# Antibody changes at the surface of Immunity protein 10

The target is Immunity protein 10 from Alloalcanivorax, possibly a single domain of it: MNATRVTFHARSVVLDHPEGFCYLLGFADDPENPERYLVLQRDFEALEAVEEAPGYYLEWCDPEHGGWGGVDTVTQTADALTLTFEAAVGEMLGLRCLTITFDAGGVDDATLSARLERMFRDCGVRLSLL

The starting antibody Fv, with each chain numbered sequentially (H: heavy, L: light, target residues unprefixed), is: VH: EVQLVESGGGLVKPGGSLKLSCAASGFTIMLFYMSWVRQSPEKRLEWVAEVQHIKNNKYYPDTLTGRFTISRDNAKNTLYLEMTSLRSEDTAMYYCASSTLGLDYWGQGTLVTVSA VL: DIVMTQSPSSLAVSVGEKVTMSCRSSQSLFDEKLNINWFAWFQQKPGQSPKMLIYWASRRFSGVPDRFTGSGSGTDFTLTISSVQAEDLAVYYCKQSYDGITFGGGTKLEIK

Backbone model:
């Protein structure tokens, strides 16, 4: 029944896929021995103009906690990002609210804002970005 | 400028050991599932080992007898495959690969030949 | 282990012809939770490492021409090349990643 509120500090952050194969956002607590992480992934828009694109993939700490969609709100503040989840997804993840913090100035606010906007475009996610 | 460069292959006698390396540049391998896949002289592809992105869970096909060990050094951005008790049927080109969508980027391979 | 069976083992066609090849898995590759098939097609040209063509059974990988189409679900999958080009000379492999990873034996495409 109860989903958890979690905060972790991300020491490893990826805002782009290095080969450009998809949109990718990765946040991990430790660059060498991570225990907590969030991965968001989204295919590029198909040129066929067909509405079958699945949106974004989300994974919390374990491939077993992966799925399509399920984010309700995303709030960006200076050096932090907070996500809330739709009820069914929150139950599956065991996660009501996730806050990810960054070192001061460690992540460029404008870059993160742009990447969040394209990740969640047209997916019904309420964004409050910088 | 993303690269995966395998090394450490060569000629080895049956029963011998080798440690293969895959040096990555242009990206952080910790963020990806990393795998070893081999291709026999008959061109059959066989997955050999995988390490989970971010965490260190390791996976191997049931058909291998535990002679191979995958490891990842995040500080050196390098993937390894330690092979022991090598047999002639282990002769193959060994590829390092990364996965976002499932083995979507491959190195050029390093050849292992096991022969008396 | 999940067995992947490809057919035909080889075929030869002229440039511009349509090619269809198939891959069958010994069990379903459909993931009901994620609503995808853990199935992919790879192309290996002579002297090169394999390259991904299709993932999740039907999605074209980045940079893959639209003449390549993947279809099917569950246990039966098809790769279609609508108008073969000379550079499509390769061996094509299917792969499952539902439980471990296994590859099919390959289909060799030759250009007459």
């Amino acid at each position: 029944m109860n989903a958890t509120r979690v905060t972790f500090h991300a020491r490893s952050v990826v805002l782009d896929h290095p080969e450009g194969f998809c949109y990718l956002l990765g946040f991990a607590d430790d660059p060498e021995n991570p225990e907590r992480y969030l991965v968001l992934q989204r295919d590029f828009e198909a040129l066929e103009a067909v509405e079958e694109a699945p949106g974004y993939y989300l994974e919390w700490c374990d491939p077993e906690h992966g799925g399509w969609g399920g984010v309700d709100t995303v709030t960006q503040t200076a050096d932090a990002l907070t996500l809330t989840f739709e009820a069914a997804v929150g139950e599956m993840l065991g996660l009501r609210c996730l806050t990810i913090t960054f070192d001061a100035g460690g992540v460029d606010d404008a870059t993160l804002s742009a990447r969040l906007e394209r990740m969640f475009r047209d997916c019904g996610v309420r964004l409050s970005l910088l | 400028e993303v690269q995966l460069v395998e090394s450490g292959g060569g000629l080895v006698k049956p029963g011998g050991s080798l440690k293969l390396s895959c040096a990555a540049s242009g990206f952080t391998i910790m963020l990806f599932y990393m795998s070893w896949v081999r291709q026999s002289p008959e061109k059959r592809l066989e997955w050999v080992a995988e390490v989970q992105h971010i965490k260190n869970n390791k996976y191997y096909p049931d058909t291998l007898t535990g002679r191979f060990t995958i490891s990842r050094d995040n500080a050196k951005n390098t993937l390894y495959l330690e092979m022991t008790s090598l047999r002639s049927e282990d002769t193959a080109m060994y590829y390092c690969a990364s996965s976002t969508l499932g083995l979507d980027y491959w190195g050029q391979g390093t050849l292992v030949t096991v022969s008396a | 282990d999940i067995v992947m069976t490809q057919s035909p083992s080889s075929l030869a066609v002229s440039v511009g012809e349509k090619v269809t090849m198939s891959c069958r898995s010994s069990q379903s590759l459909f993931d009901e939770k994620l609503n995808i098939n853990w199935f992919a097609w790879f192309q290996q040209k002579p002297g090169q490492s394999p390259k991904m063509l299709i993932y999740w059974a039907s999605r074209r990988f980045s940079g893959v021409p639209d003449r390549f189409t993947g279809s099917g679900s569950g246990t039966d999958f098809t790769l279609t090349i609508s108008s073969v080009q000379a550079e499509d000379l390769a061996v094509y492999y299917c792969k499952q990643s539902y439980d471990g990873i296994t590859f099919g034996g390959g289909t060799k495409l030759e250009i007459k």

All structures and effects here come from comparing computed complexes, and none is measured.

## The light-chain loops and CDR-H2

The first mutant has glycine in place of L:Lys33, a CDR-L1 residue that only grazes target Glu64 and Gly66. What happens to the thermodynamic favourability of binding?

Prediction: it goes down, so the starting design remains the current lead. The mutant has no reliable placement. Such faint contacts hardly explain this, though glycine may loosen the loop.

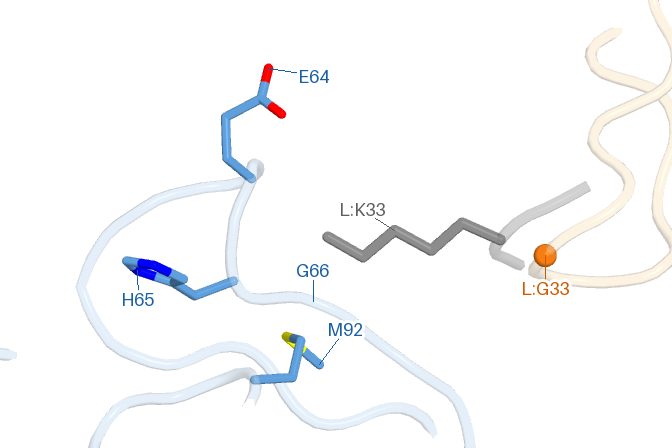
Glycine in place of L:Lys33, overlaid on the earlier pose near Glu64 and Gly66, with the old side chain gray, the new orange and target residues blue. Dashes in these pictures mark polar contacts in a single prediction; the text counts only contacts that most of the models share.

In CDR-H2, H:Ile54 rests against target Pro34 and Tyr37. True or false: methionine in place of H:Ile54 weakens predicted binding?

Prediction: false; it binds more tightly and becomes the current lead. Methionine touches the same residues, so its flexible, unbranched chain perhaps fits their rings better.

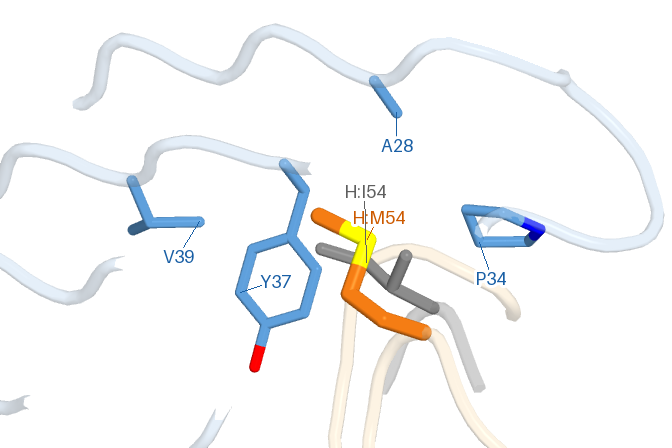
Methionine in place of H:Ile54, near Pro34 and Tyr37.

L:Arg59, in CDR-L2, forms a salt bridge with target Asp43. Does valine in place of L:Arg59 make a better, worse or equivalent binder?

Prediction: a worse binder, so arginine stays. Valine meets Leu47, but the salt bridge goes, as does a backbone hydrogen bond between L:Leu34 and Trp68. A small hydrophobic contact seems poor compensation on this acidic surface.

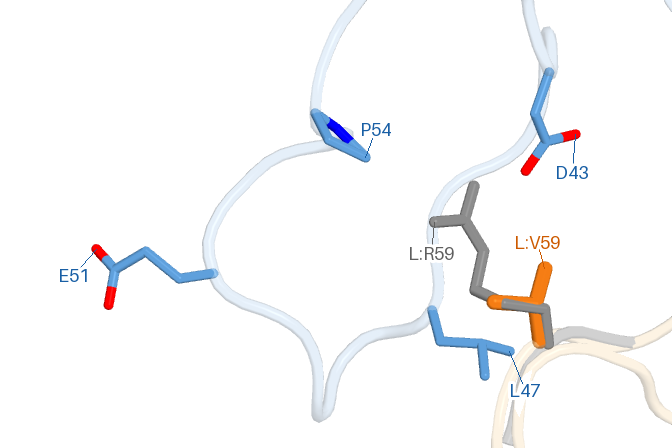
Valine in place of L:Arg59, near Asp43 and Leu47.

This mutant combines phenylalanine in place of H:His53 with isoleucine in place of L:Leu34. The histidine hydrogen-bonds to target Glu59; the leucine lies against Gly67 and Trp68, bonding to the latter through its backbone. How does the pair stack up against the current lead?

Prediction: far behind, and neither change is kept. No dependable pose emerges. Phenylalanine cannot hydrogen-bond to Glu59, but this mutant cannot separate the two effects.

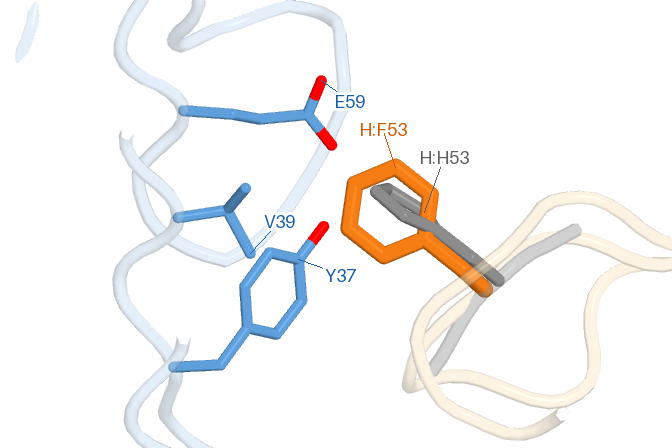
Phenylalanine in place of H:His53, near Tyr37, Val39 and Glu59.

## CDR-H1 and the light-chain contacts

Isoleucine in place of L:Leu34, beside Gly67 and Trp68, now comes with lysine in place of H:Gly26, which brushes target Pro18. Does this mutant bind less well than the current lead?

Prediction: yes, much less well, and it is dropped. Its position on the target is uncertain. Losing glycine could strain CDR-H1, though either change might be responsible.

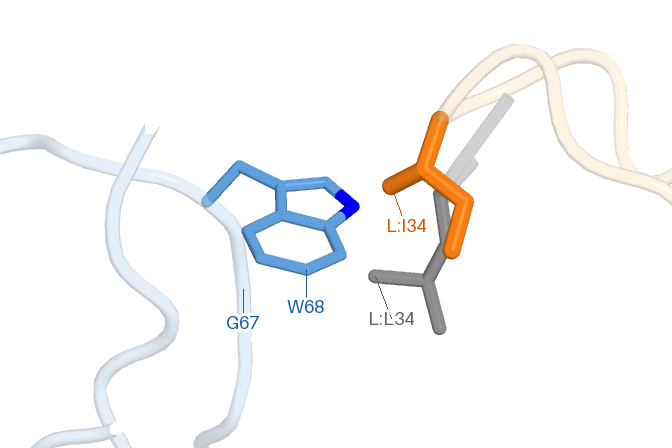
Isoleucine in place of L:Leu34, overlaid on the earlier pose near Gly67 and Trp68.

Take tyrosine in place of L:Leu34, at Gly67 and Trp68, together with arginine in place of L:Phe61, which leans on target Phe21. Which label fits: beneficial, detrimental or neutral?

Prediction: strongly detrimental, so both original residues stay. The complex cannot be modelled with confidence. Tyrosine might crowd its site, or arginine might be a poor substitute for an aromatic contact.

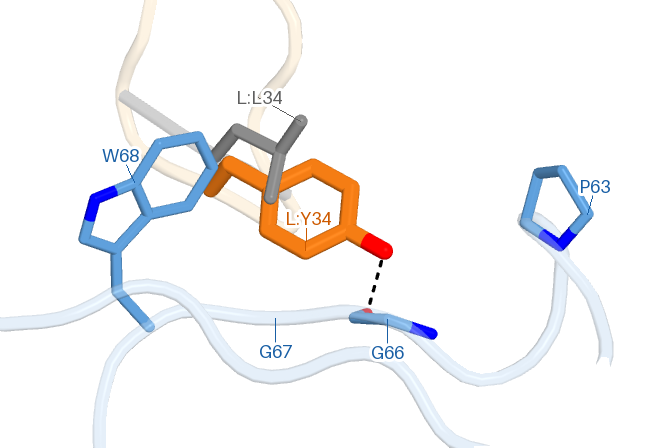
Tyrosine in place of L:Leu34, near Gly67 and Trp68.

Next come tryptophan in place of H:Gly26, at the edge of target Pro18, and lysine in place of L:Arg59, the partner of Asp43. How do they affect the favourability of binding?

Prediction: it falls sharply, and the current lead stands. No trustworthy pose is found. Lysine preserves the charge, so the cause may be its different geometry, tryptophan's bulk, or both.

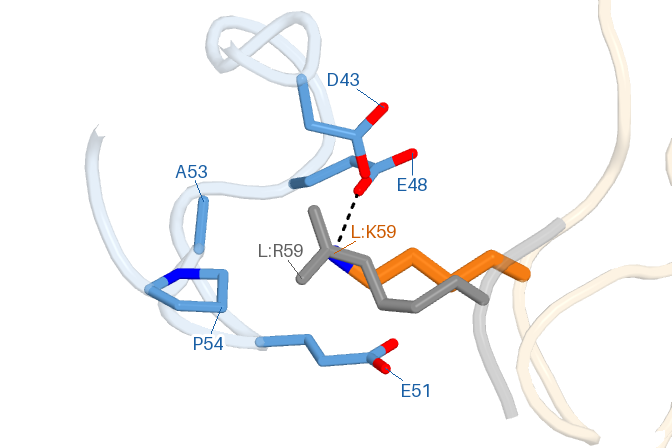
Lysine in place of L:Arg59, near Asp43, Glu48 and Glu51.

L:Phe61, in CDR-L2, presses against target Phe21. True or false: tyrosine in place of L:Phe61 loosens predicted binding?

Prediction: true, by a wide margin, so phenylalanine stays. The mutant lacks a convincing pose. Its only addition is a hydroxyl, suggesting little room or no polar partner for that group.

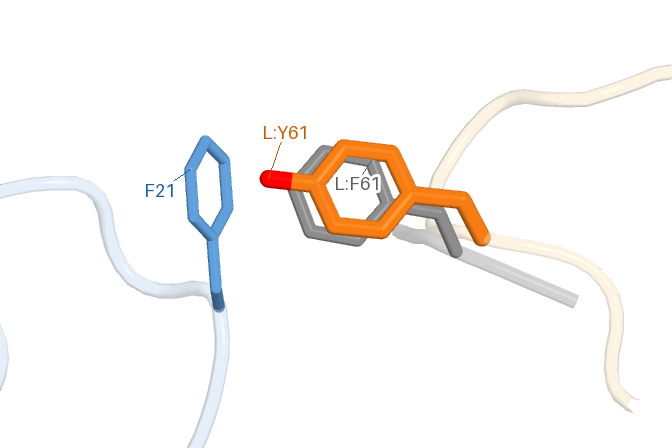
Tyrosine in place of L:Phe61, beside Phe21.

## CDR-H2 around Tyr37 and Glu59

H:Gln52 sits against target Pro63. Evaluate glycine in place of H:Gln52: better, worse or equivalent?

Prediction: worse, and glutamine is retained. Glycine makes no lasting contact and the antibody shifts. H:Met30, H:Leu31 and H:Phe32 gain packing, but H:His53 loses its bond to Glu59 and H:Lys55 lets go of Glu35. Glutamine may help position its neighbours.

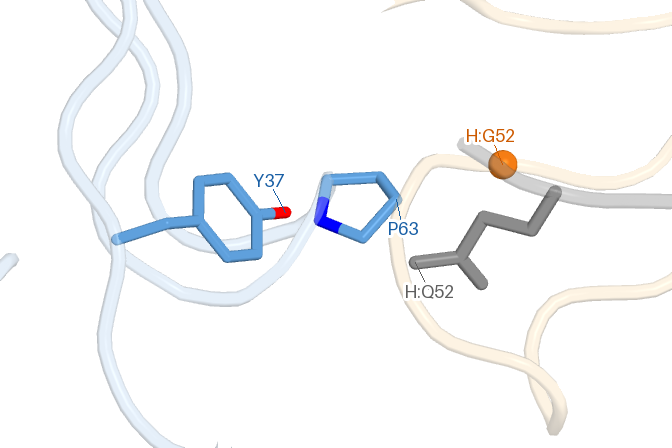
Glycine in place of H:Gln52, near Tyr37 and Pro63.

H:His53 supplies a hydrogen bond to target Glu59. Where does isoleucine in place of H:His53 stand against the current lead?

Prediction: well behind, so it is discarded. No clear binding arrangement results. A hydrocarbon side chain probably leaves the Glu59 carboxylate covered without a partner.

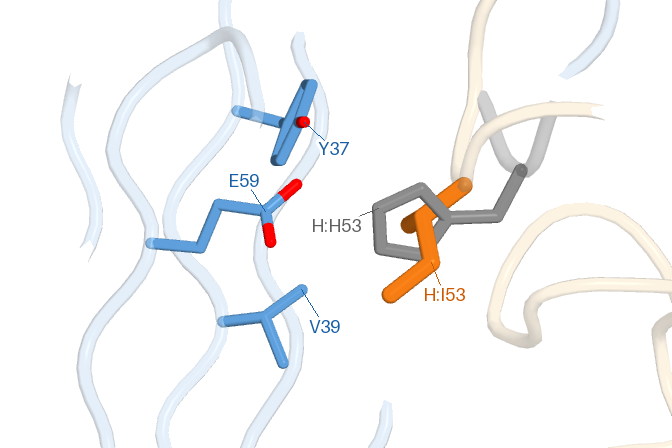
Isoleucine in place of H:His53, near Val39 and Glu59.

H:Met54 covers target Pro34 and Tyr37. With alanine in place of H:Met54, does the antibody bind less well?

Prediction: yes, far less well, and methionine stays. The placement becomes unreliable. Alanine is presumably too short to fill the space that isoleucine and methionine occupy.

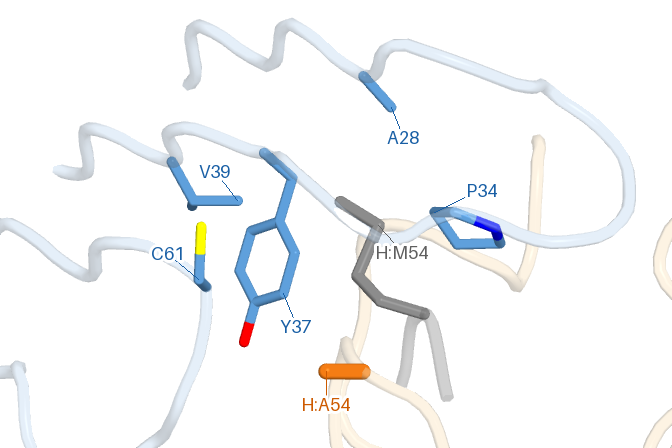
Alanine in place of H:Met54, near Pro34, Tyr37 and Val39.

## CDR-L1 at Trp68

Here isoleucine in place of L:Leu34 is the only change, at the residue that packs with target Gly67 and Trp68 and makes a backbone bond to Trp68. Is it beneficial, detrimental or neutral?

Prediction: roughly neutral, and the current lead keeps leucine. Isoleucine holds only the Trp68 packing, and L:Lys33 loses a hydrogen bond to the Gly66 backbone. Meanwhile L:Ile36 and L:Trp56 reach Pro54, and H:Thr100 gains a backbone bond to Gln41. These trades seem to cancel, so this change alone is unlikely to explain the losses in its earlier pairings.

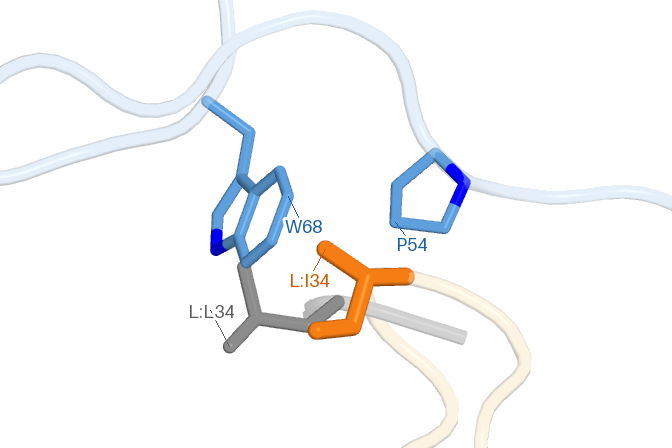
Isoleucine in place of L:Leu34, with the old binder overlaid on the new pose near Pro54 and Trp68.

## The heavy-chain loops and CDR-L2

Consider lysine in place of H:Met54, the residue lying on target Pro34 and Tyr37. Which way does the favourability of binding move?

Prediction: steeply down, so methionine remains. No pose is well supported. Lysine has comparable length, but burying its charge against these rings is likely costly.

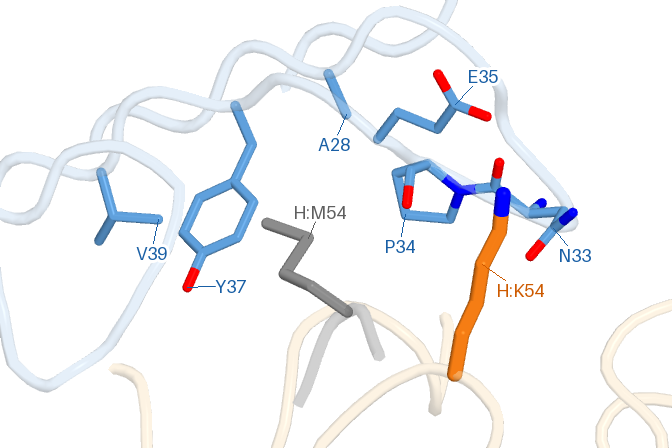
Lysine in place of H:Met54, overlaid on the earlier pose near Pro34 and Tyr37.

One mutant carries glutamine in place of H:Leu101, which skims target Gln41 and Asp43 from CDR-H3, and tyrosine in place of L:Arg59, which ion-pairs with Asp43. True or false: it binds less tightly than the current lead?

Prediction: true, much less tightly, and both changes are set aside. The docking is uncertain. Tyrosine removes the positive charge, as valine does, but glutamine's share of the loss is unknown.

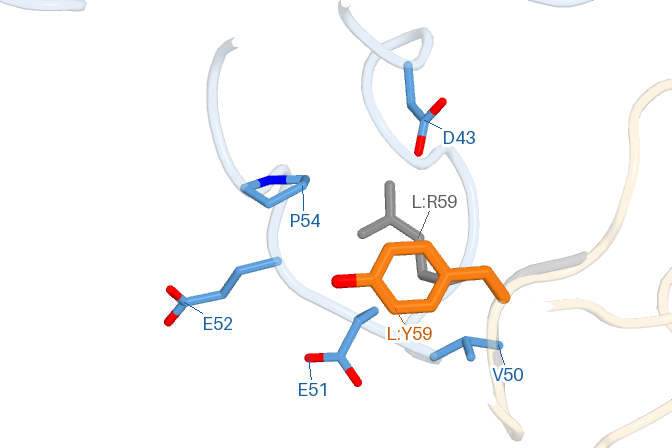
Tyrosine in place of L:Arg59, near Asp43 and Glu51.

Now phenylalanine in place of H:His53, the hydrogen-bond partner of target Glu59, appears alone. Is the binder better, worse or equivalent?

Prediction: far worse, leaving the current lead unchanged. Again there is no credible pose. This change could by itself account for the loss in its earlier pairing, and a ring without polar groups appears unable to stand in for histidine.

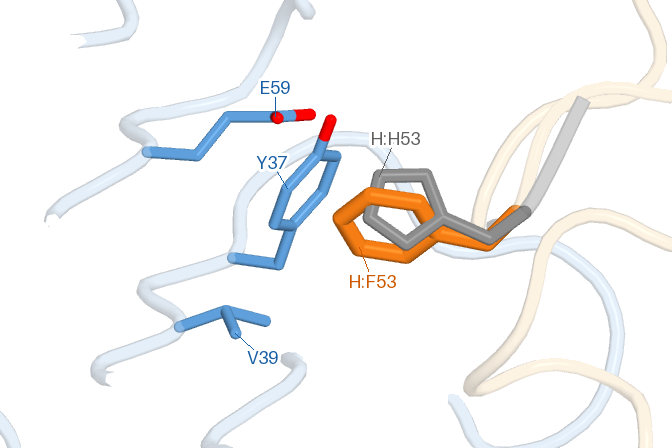
Phenylalanine in place of H:His53, near Val39 and Glu59.

Leucine in place of H:Phe27, which rests on target Pro18, comes with arginine in place of H:His53, which bonds to Glu59. How does this mutant compare with the current lead?

Prediction: far ahead, and it takes over with both changes. H:Arg53 forms a salt bridge with Glu59 and a hydrogen bond to Gln41, while H:Leu27 just brushes Asp16.

The pose shifts, adding backbone bonds from H:Val2 to Glu19 and H:Thr28 to Asp16, plus packing of H:Leu31 on Leu24. H:Met54 leaves Pro34, and H:Lys55 and H:Asn74 lose bonds to the Glu35 and Glu32 backbones. Charge pairing at Glu59 would fit the poor showing of nonpolar residues there, but neither change is tested alone, so the credit cannot be divided.

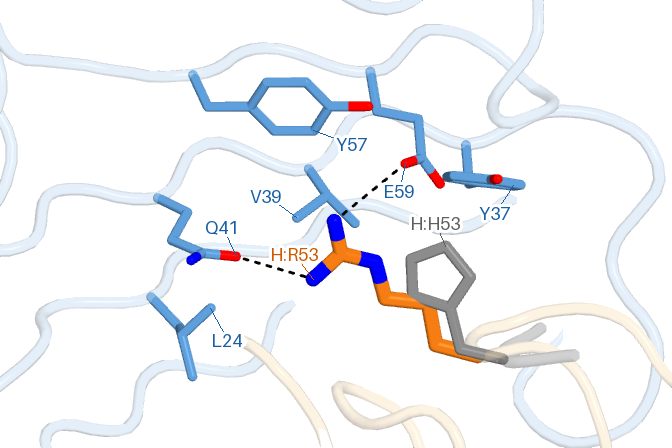
Arginine in place of H:His53, near Gln41 and Glu59.

H:Leu103, in CDR-H3, has no consistent contact with the target. Does arginine in place of H:Leu103 make the antibody bind less well?

Prediction: no, it binds better and becomes the current lead. Arginine forms a salt bridge with Asp43, lies against Phe21 and hydrogen-bonds to that residue's backbone. H:Leu27, H:Phe32 and H:Arg53 gain packing on Pro18, Phe21 and Val39 respectively, although H:Val2 leaves Glu19 and H:Arg53 loses its Gln41 bond. A long chain with a charged tip seems suited to spanning an aromatic ring and a nearby acid.

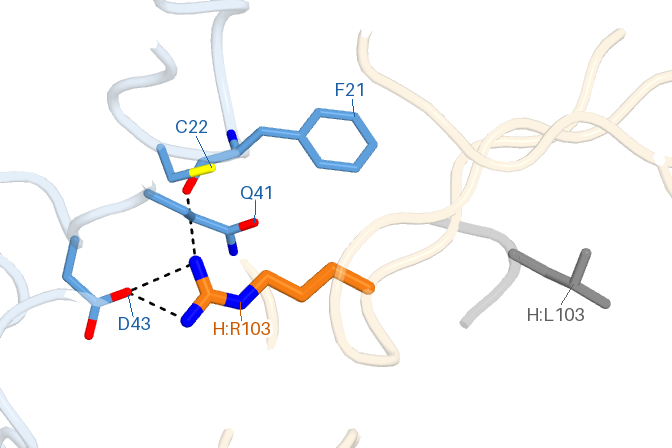
Arginine in place of H:Leu103, with the old binder overlaid on the new pose near Phe21 and Asp43.

## The whole interface

The best design overall carries H:Leu27, H:Arg53, H:Met54 and H:Arg103. It has a confidently modelled interface and is predicted to bind far better than the starting antibody.

Its sequence is: VH: EVQLVESGGGLVKPGGSLKLSCAASGLTIMLFYMSWVRQSPEKRLEWVAEVQRMKNNKYYPDTLTGRFTISRDNAKNTLYLEMTSLRSEDTAMYYCASSTLGRDYWGQGTLVTVSA VL: DIVMTQSPSSLAVSVGEKVTMSCRSSQSLFDEKLNINWFAWFQQKPGQSPKMLIYWASRRFSGVPDRFTGSGSGTDFTLTISSVQAEDLAVYYCKQSYDGITFGGGTKLEIK

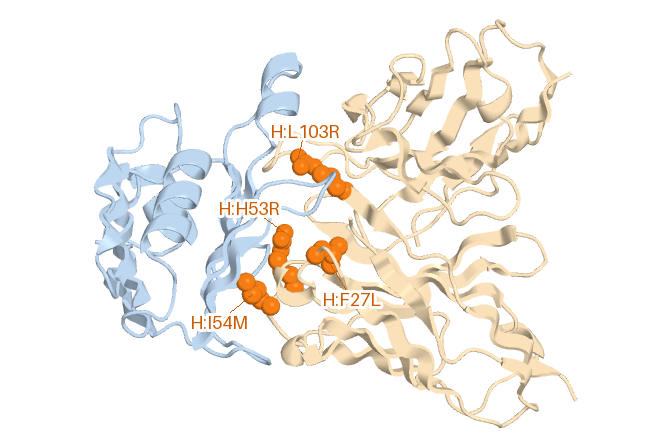
The final complex, with the target pale blue, the binder pale orange and side chains that differ from the start as orange spheres.

The predictions favour long, positive side chains facing this target's acids. In the final model, H:Arg53 pairs with Glu59, H:Arg103 with Asp43, and L:Arg59 now with Glu51.

Between those charges, they favour hydrophobic packing. H:Met54 fits against Gly26, Tyr37 and Val39, and L:Phe61 joins H:Phe32 and H:Tyr105 around Phe21. At L:34, near Trp68, leucine and isoleucine serve about equally. H:Gln52 and L:Lys33 are worth keeping, as they end up hydrogen-bonded to Tyr37 and to the Glu64 and Gly66 backbones respectively.

The predictions argue against nonpolar residues at H:53, tiny or charged ones at H:54, valine at L:59, a hydroxyl on L:Phe61, and glycine at H:52 or L:33. Large residues at H:26 also look risky, though they appear only alongside other changes.